# Reshaping a nanobody against a bacterial cupin

The binder, a nanobody, covered the N-terminal surface of a bacterial cupin type-2 domain-containing protein: a patch of loops, a short helix and a strand, where nonpolar side chains lay beside charged ones. All structures and changes in binding described here were computed, not measured.

Target sequence: MPHVFTAAHAARLPSMSGRISVDIFRHGSLDVRWYAPFGMDNQTPHDRDEVYVVASGEGHFRCEGELTPCRAGDLIFAPAGSEHRFEDFSADFGAWMILCGPKGGEAP

Starting nanobody: QVQLVESGGGLVRTGGSLRLSCAASGSSSDFILFKWYRQAPGLQREWIATIFQGDAAEYASSVEGRFTGSRENEETVYLYLNNLEPEDTAVYYCEVLDFSEGERYWGQGTQVTVSS

Predicted complex (target, then binder):
Amino acid sequence: MPHVFTAAHAARLPSMSGRISVDIFRHGSLDVRWYAPFGMDNQTPHDRDEVYVVASGEGHFRCEGELTPCRAGDLIFAPAGSEHRFEDFSADFGAWMILCGPKGGEAP
Amino acid sequence: QVQLVESGGGLVRTGGSLRLSCAASGSSSDFILFKWYRQAPGLQREWIATIFQGDAAEYASSVEGRFTGSRENEETVYLYLNNLEPEDTAVYYCEVLDFSEGERYWGQGTQVTVSS
């Protein structure tokens, strides 16, 4: 198992129609994926808190109706159960997608 | 080059159990996860399980609670099929994802037949 997962290798992983992400590893409650949408992000809410780290490209992040531009280097938080998706993203857009913590999210 | 070999299929009665195995061999690689699929006659191939590094696994709802995956080592996984029903009849395939090569490899499949 590698200890370093590079964005260059992750971006080359085969994507599947109808999937927006590729599984990378899971450790306890930590679930790491590579976000690789096919043109449109039609994901449904997850039941755990979620972090994206944009590795390449640029786009816009919609969460609960609010639309915010994002680009490589940005960190994005999506609370458990939130309606969210990426929109208007560049062809080279890629991000680490990390789910962790308890089902239903952390209490405030 | 990576080769995947599934084995352990066979004929069982309803309510029976089988253990399938999947072994990857060949060049050194960074195998990060194994997946199990099945294909019943006339149907599309269906994902049924993902076996991550360590002991973590994920299952399709159609088999959850009846099928259990485990990873023996970096190159070998098992799928325990319990409480089998005729609708579980299919060819079962294993897939492995090699992270550093960016490649997926498939086996030839192993037949599972469940009789009434």

Numbering is sequential along each chain and follows no antibody scheme. Of the nanobody's binding loops, CDR1 met target Pro2, Asp23 and Ile24, CDR2 gathered around target Arg26, and CDR3 lay against the helix and its flanking loops. This nanobody was the first working design.

## Ile32→Ser + Glu101→Ile

This variant was predicted to bind less tightly than the working design. Binder Ile32 had rested against target Ile24, while binder Glu101 only grazed target Arg12. The variant could not be placed reliably, so a lost nonpolar contact was only a possible explanation.

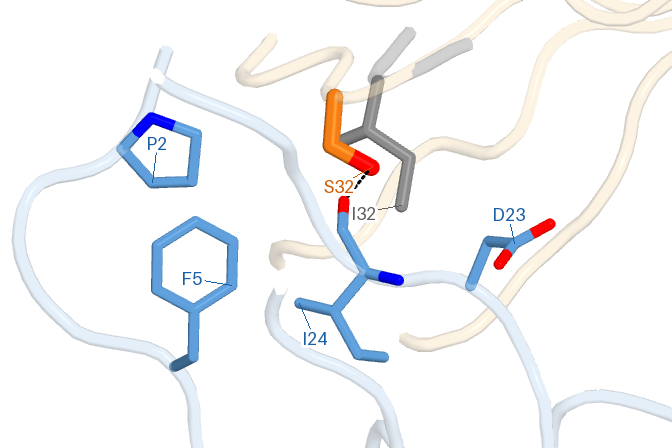
Ile32→Ser, with the old side chain gray, the new one orange, and target Pro2, Phe5, Asp23 and Ile24 blue. The close-ups each come from a single predicted structure, whose polar contacts are dashed; a bond that most other predictions lack is treated as absent in the text.

## Phe52→Tyr

The binder carrying Phe52→Tyr underperformed the working design in predicted binding. The original ring lay against target Asp23 and Arg26. Tyrosine adds just a hydroxyl, and without a dependable structure the setback went unexplained.

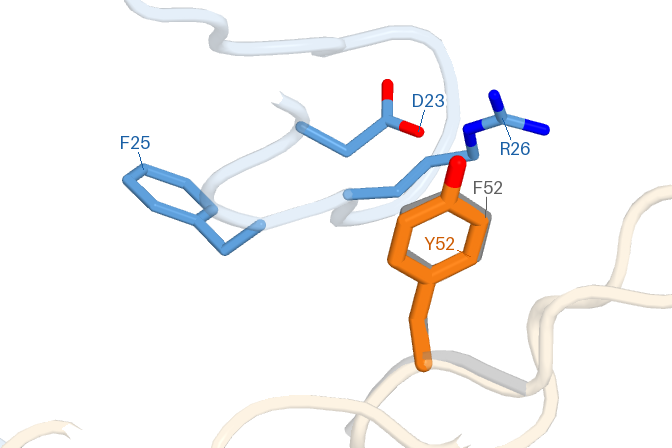
Phe52→Tyr, overlaid on the earlier design's pose beside target Asp23, Phe25 and Arg26.

## Ala56→Ser + Arg104→Tyr

Weaker binding than the working design's was expected of this variant. Binder Ala56 had touched target Arg26, and binder Arg104 had lain against target Pro14 and hydrogen-bonded to its backbone. No trustworthy arrangement emerged, and neither substitution could be blamed alone.

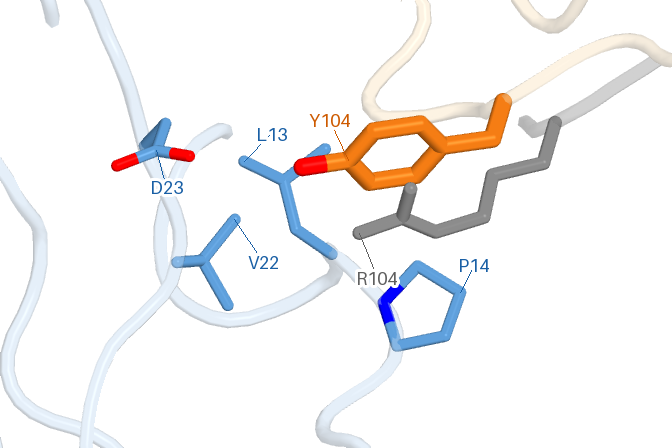
Arg104→Tyr with target Leu13, Pro14, Val22 and Asp23.

## Leu33→Asn + Leu97→Val

These substitutions yielded a tighter predicted binder, and both entered the working design. Binder Leu33 had merely rested on target Asp23, whereas asparagine hydrogen-bonded to that residue's backbone. The shorter binder Val97 kept target Pro14 but released Leu13.

Elsewhere, binder Lys35 was no longer near the like charge of target Arg19 and, with binder Trp47, met target Met16, although contacts with target Ile24 were lost. The new bond and reduced repulsion may both have helped.

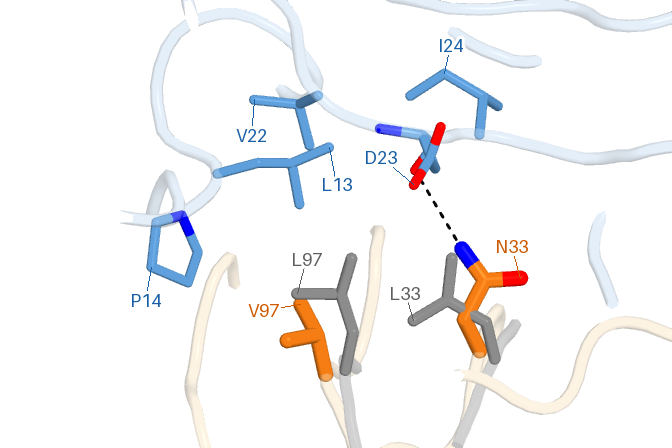
Leu33→Asn + Leu97→Val with target Leu13, Pro14, Asp23 and Ile24.

## Asp30→Leu + Ser100→Tyr

This variant was modelled as binding more tightly than the working design, and replaced it. Binder Asp30 had touched target Pro2; leucine settled against target Phe5. Binder Ser100 had made backbone hydrogen bonds to target His9 and Arg12; tyrosine kept the latter and leaned on His9.

Binder Ile32 also reached target Leu13, while the target Met16 contacts disappeared and binder Lys35 again approached target Arg19. Better coverage of nonpolar and aromatic surface plausibly outweighed these costs.

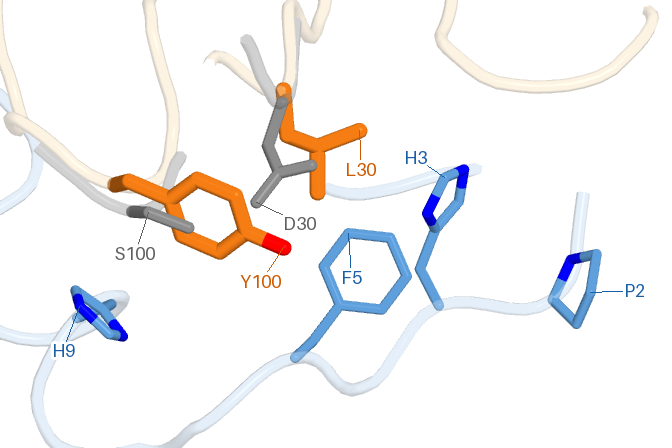
Asp30→Leu + Ser100→Tyr with target Pro2, His3, Phe5 and His9.

## Ile32→Val + Phe52→Tyr

With this pair, the binder fell far short of the working design in predicted binding. Binder Ile32 had contacted target Leu13, and binder Phe52 target Asp23 and Arg26. The variant's placement was uncertain. Tyrosine had already fared poorly alone, but valine's shorter reach might have contributed.

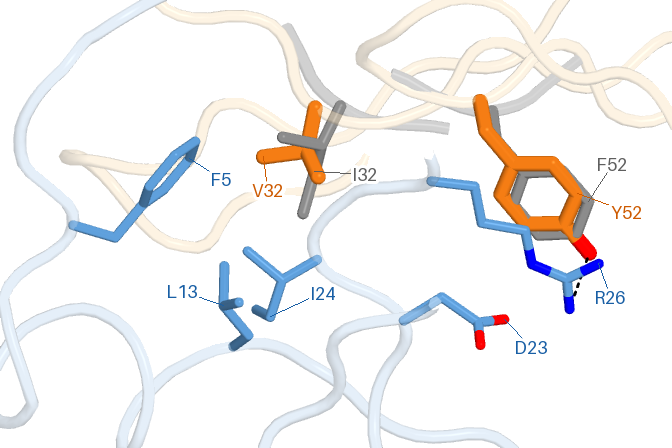
Ile32→Val + Phe52→Tyr with target Leu13, Asp23, Ile24 and Arg26.

## Gly102→Ala

Binding on par with the working design was expected here, and glycine was retained. Binder Gly102 had skimmed target Arg12, Leu13 and Pro14. Alanine's methyl group made firmer contact with the first two, showing that added contact need not bring a predicted gain.

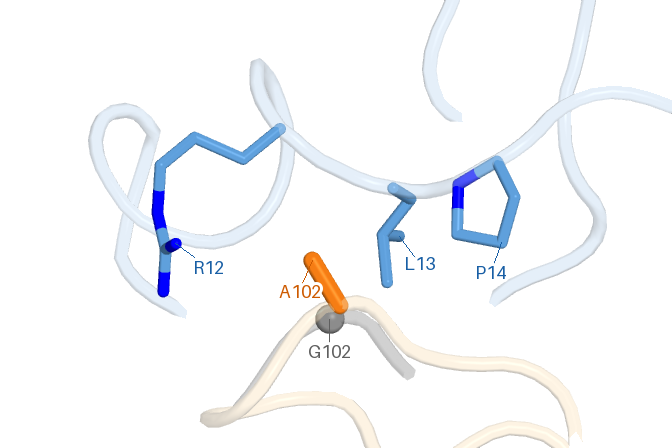
Gly102→Ala with target Arg12, Leu13 and Pro14.

## Ile32→Leu + Phe99→Leu

These substitutions yielded a far looser predicted binder. Binder Leu32 kept target Leu13 and added Ile24. Binder Phe99, however, had spanned target Phe5, His9, Ala10 and Leu13, and leucine lost the two helix residues, His9 and Ala10. Binder Asn33 and Asp55 also lost packing against target Asp23 and His27, respectively. The missing ring was a likely cause, though this pair did not isolate it.

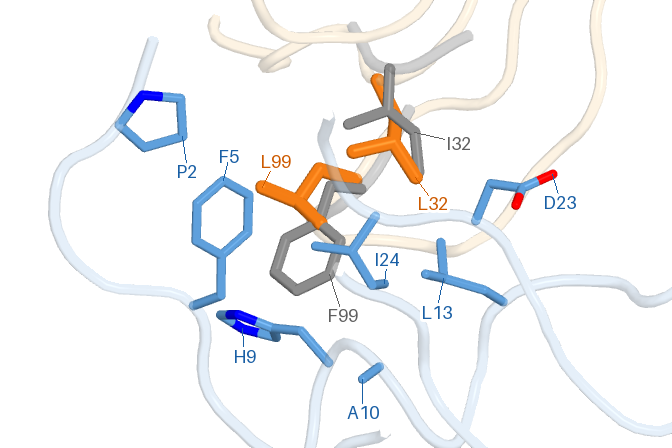
Ile32→Leu + Phe99→Leu with target Phe5, His9, Ala10, Leu13 and Ile24.

## Phe52→Asp + Tyr100→Leu

This variant was predicted to bind far less tightly than the working design. It removed the binder's rings from beside target Asp23 and Arg26 and from target His9. A carboxylate at binder position 52 might repel target Asp23, but no reliable structure was available to support that inference.

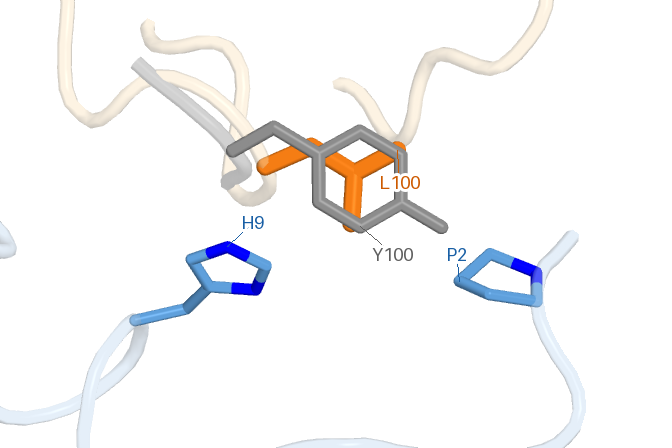
Tyr100→Leu with target Pro2 and His9.

## Phe99→Leu

Carrying this substitution alone, the binder greatly underperformed the working design in computed binding. Leucine still touched target Phe5, His9 and Leu13 but missed Ala10, and binder Asn33 no longer nestled against target Asp23. Hydrophobicity alone appeared insufficient: the broad, flat ring probably filled this site better than a branched chain.

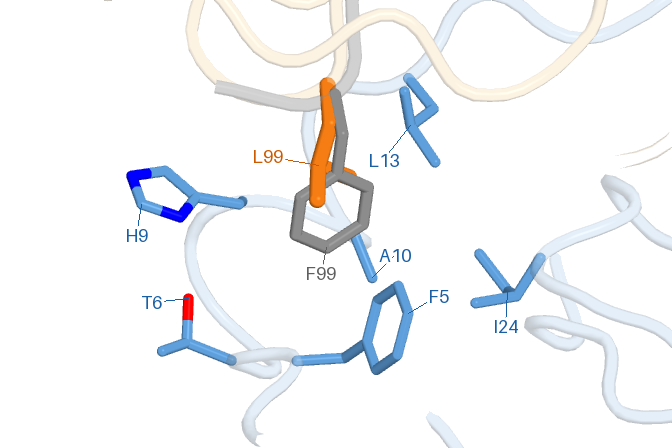
Phe99→Leu with target Phe5, His9, Ala10 and Leu13.

## Lys35→Tyr + Gly102→Leu

This variant was expected to bind more weakly than the working design. Binder Tyr35 removed the charge near target Arg19, touched target Met16 and hydrogen-bonded to target Asp23. Binder Leu102 covered target His9, Arg12 and Leu13, beyond glycine's glancing contact.

Yet the nanobody shifted, and its Ile32, Asn33 and Gln53 lost packing against target Leu13, Asp23 and Phe25, respectively. The local gains apparently came at the expense of the wider fit.

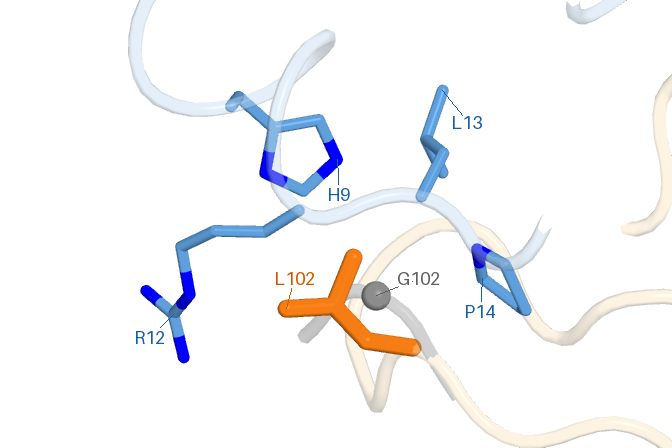
Gly102→Leu with target His9, Arg12, Leu13 and Pro14.

## Gln53→Leu

This substitution yielded a tighter predicted binder and joined the working design. Like glutamine, leucine contacted target Met1 and Phe25 and kept a backbone-to-backbone hydrogen bond with target Arg26. It also reached target Phe5. A nonpolar side chain presumably suited this cluster of methionine and phenylalanines better than an amide.

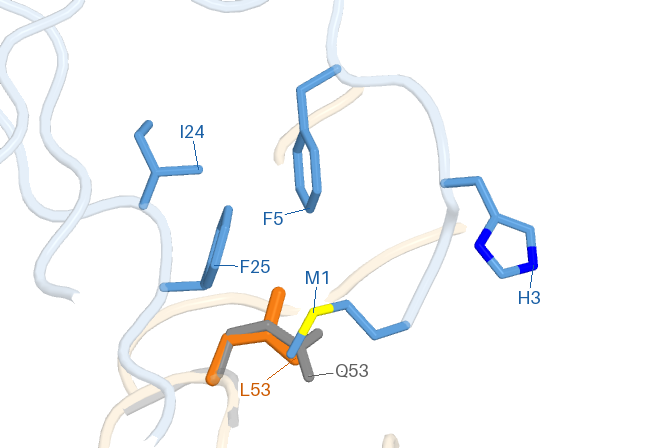
Gln53→Leu with target Met1, Phe5 and Phe25.

## Leu53→Phe + Val97→Pro

This variant was computed to bind far less tightly than the working design. Binder Phe53 kept only target Met1, losing target Phe5, Phe25 and the backbone bond to Arg26. Binder Pro97 lost valine's hold on target Pro14, and binder Asn33 switched its hydrogen bond from target Asp23 to Ile24. The bulkier ring, proline's constrained backbone or both may have disturbed the fit.

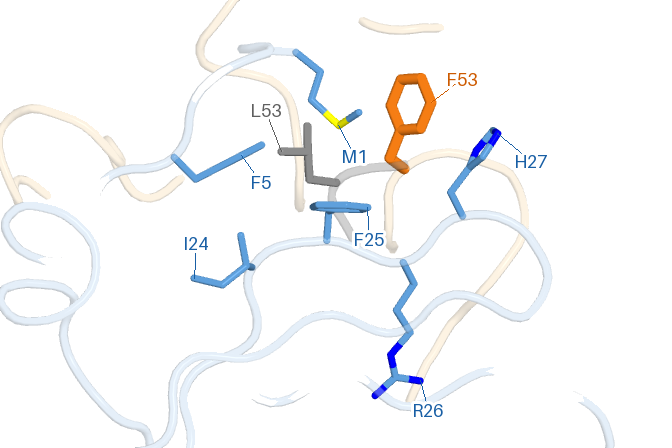
Leu53→Phe with target Met1, Phe5, Phe25 and Arg26.

## Tyr100→Ser + Arg104→Tyr

The binder carrying this pair fell far below the working design in predicted binding. Binder Ser100 only brushed target His9 and Arg12, while binder Tyr104 kept arginine's contact with target Pro14. Packing by binder Asn33 and Val97 also lapsed. Removing the ring from target His9 was a plausible cause, though not an isolated one.

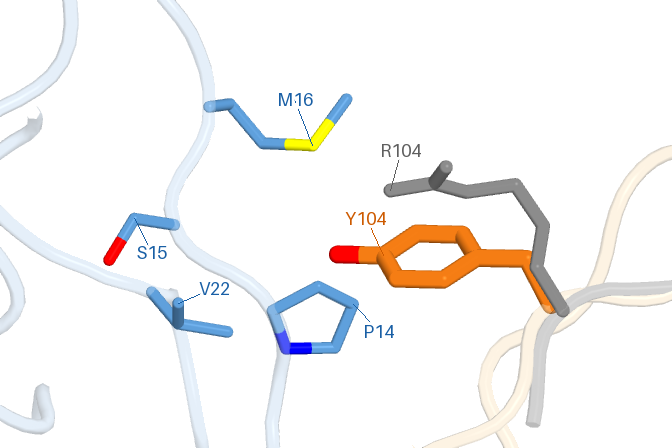
Arg104→Tyr with target Pro14, Ser15, Met16 and Val22.

## Phe52→Tyr + Glu58→Asp

This variant was expected to bind about as well as the working design and was not adopted. Binder Tyr52 kept the ring's contacts with target Asp23 and Arg26 and added a hydrogen bond to the latter. The shorter binder Asp58 preserved the salt bridge to that arginine. Given its earlier setbacks, tyrosine's effect seemed to depend on the surrounding residues.

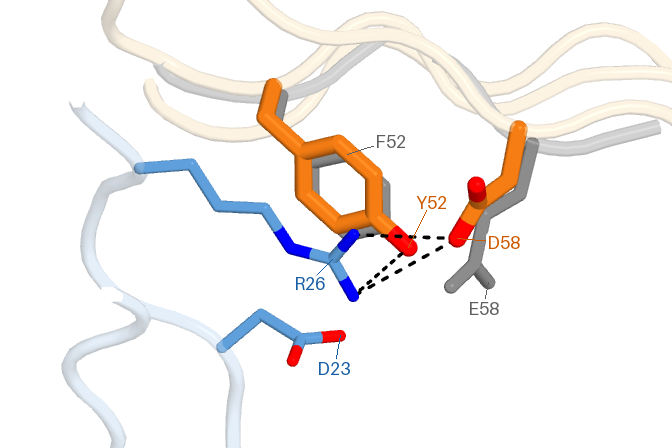
Phe52→Tyr + Glu58→Asp with target Asp23 and Arg26.

## Asn33→Ala + Tyr100→Ser

These substitutions yielded a much looser predicted binder. Lacking an amide, binder Ala33 lost both the hydrogen bond and the packing with target Asp23. Binder Ser100 made a backbone hydrogen bond to target Arg12 but gave up tyrosine's contact with target His9. Either loss, or both, could have mattered.

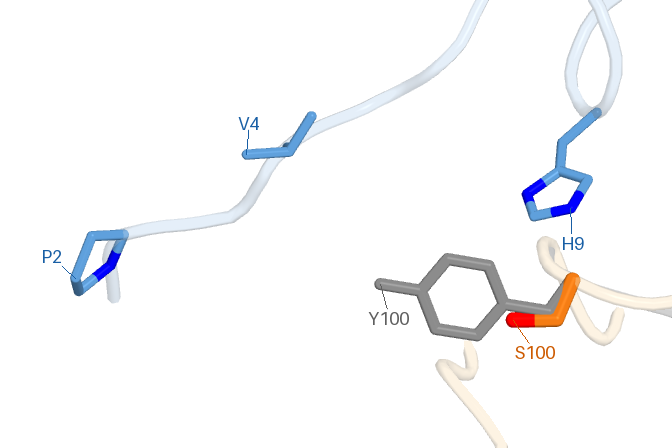
Tyr100→Ser with target Pro2, Val4 and His9.

## Phe52→Arg + Arg104→Ile

This variant was predicted to bind less tightly than the working design. Binder Arg52 formed salt bridges with target Asp23 and Asp31 and hydrogen-bonded to the backbone of target Phe25, but brought positive charge near target Arg26 and Arg33. Binder Ile104 still touched target Pro14, although binder Val97 no longer did. Repulsion and lost packing may have outweighed the new bonds.

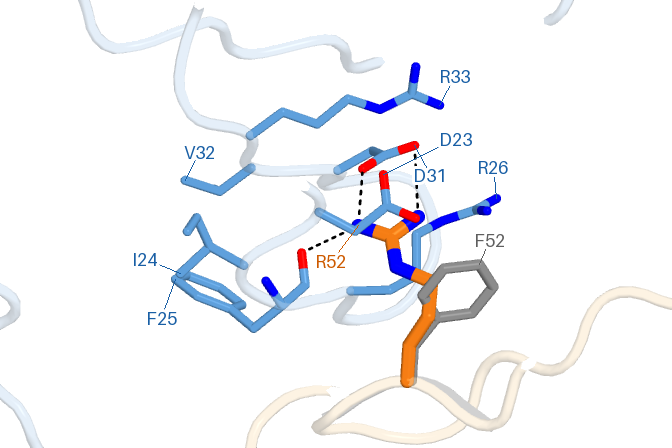
Phe52→Arg with target Asp23, Phe25, Arg26, Asp31 and Arg33.

## Asp30→Leu + Leu33→Asn + Gln53→Leu + Leu97→Val + Ser100→Tyr

The best design carried these five substitutions. It was predicted to bind far better than the starting nanobody, with moderate confidence in its modelled interface.

Final sequence: QVQLVESGGGLVRTGGSLRLSCAASGSSSLFINFKWYRQAPGLQREWIATIFLGDAAEYASSVEGRFTGSRENEETVYLYLNNLEPEDTAVYYCEVVDFYEGERYWGQGTQVTVSS

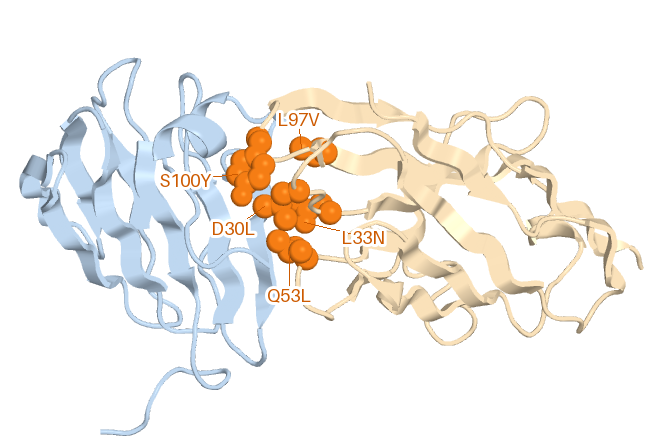
The final complex, with the target pale blue, the binder pale orange and side chains that differ from the start as orange spheres.

The predictions favored aromatic coverage of the target's helix, most clearly by binder Phe99 and probably also by binder Tyr100. Around target Phe5 they favored leucine at binder position 53 and, as part of a pair, at position 30. Binder Ile32 covered target Leu13, and binder Val97 and Arg104 covered target Pro14.

Along the target's strand, the favored design offered an amide at binder position 33 for the Asp23 backbone, an uncharged ring at 52, and an acid at 58 for target Arg26. The predictions argued against shrinking the binder's ring at 99. From paired substitutions only, they also cautioned against losing the ring at 100 or the amide at 33, placing charge at 52 or proline at 97, and adding bulk that displaced established contacts.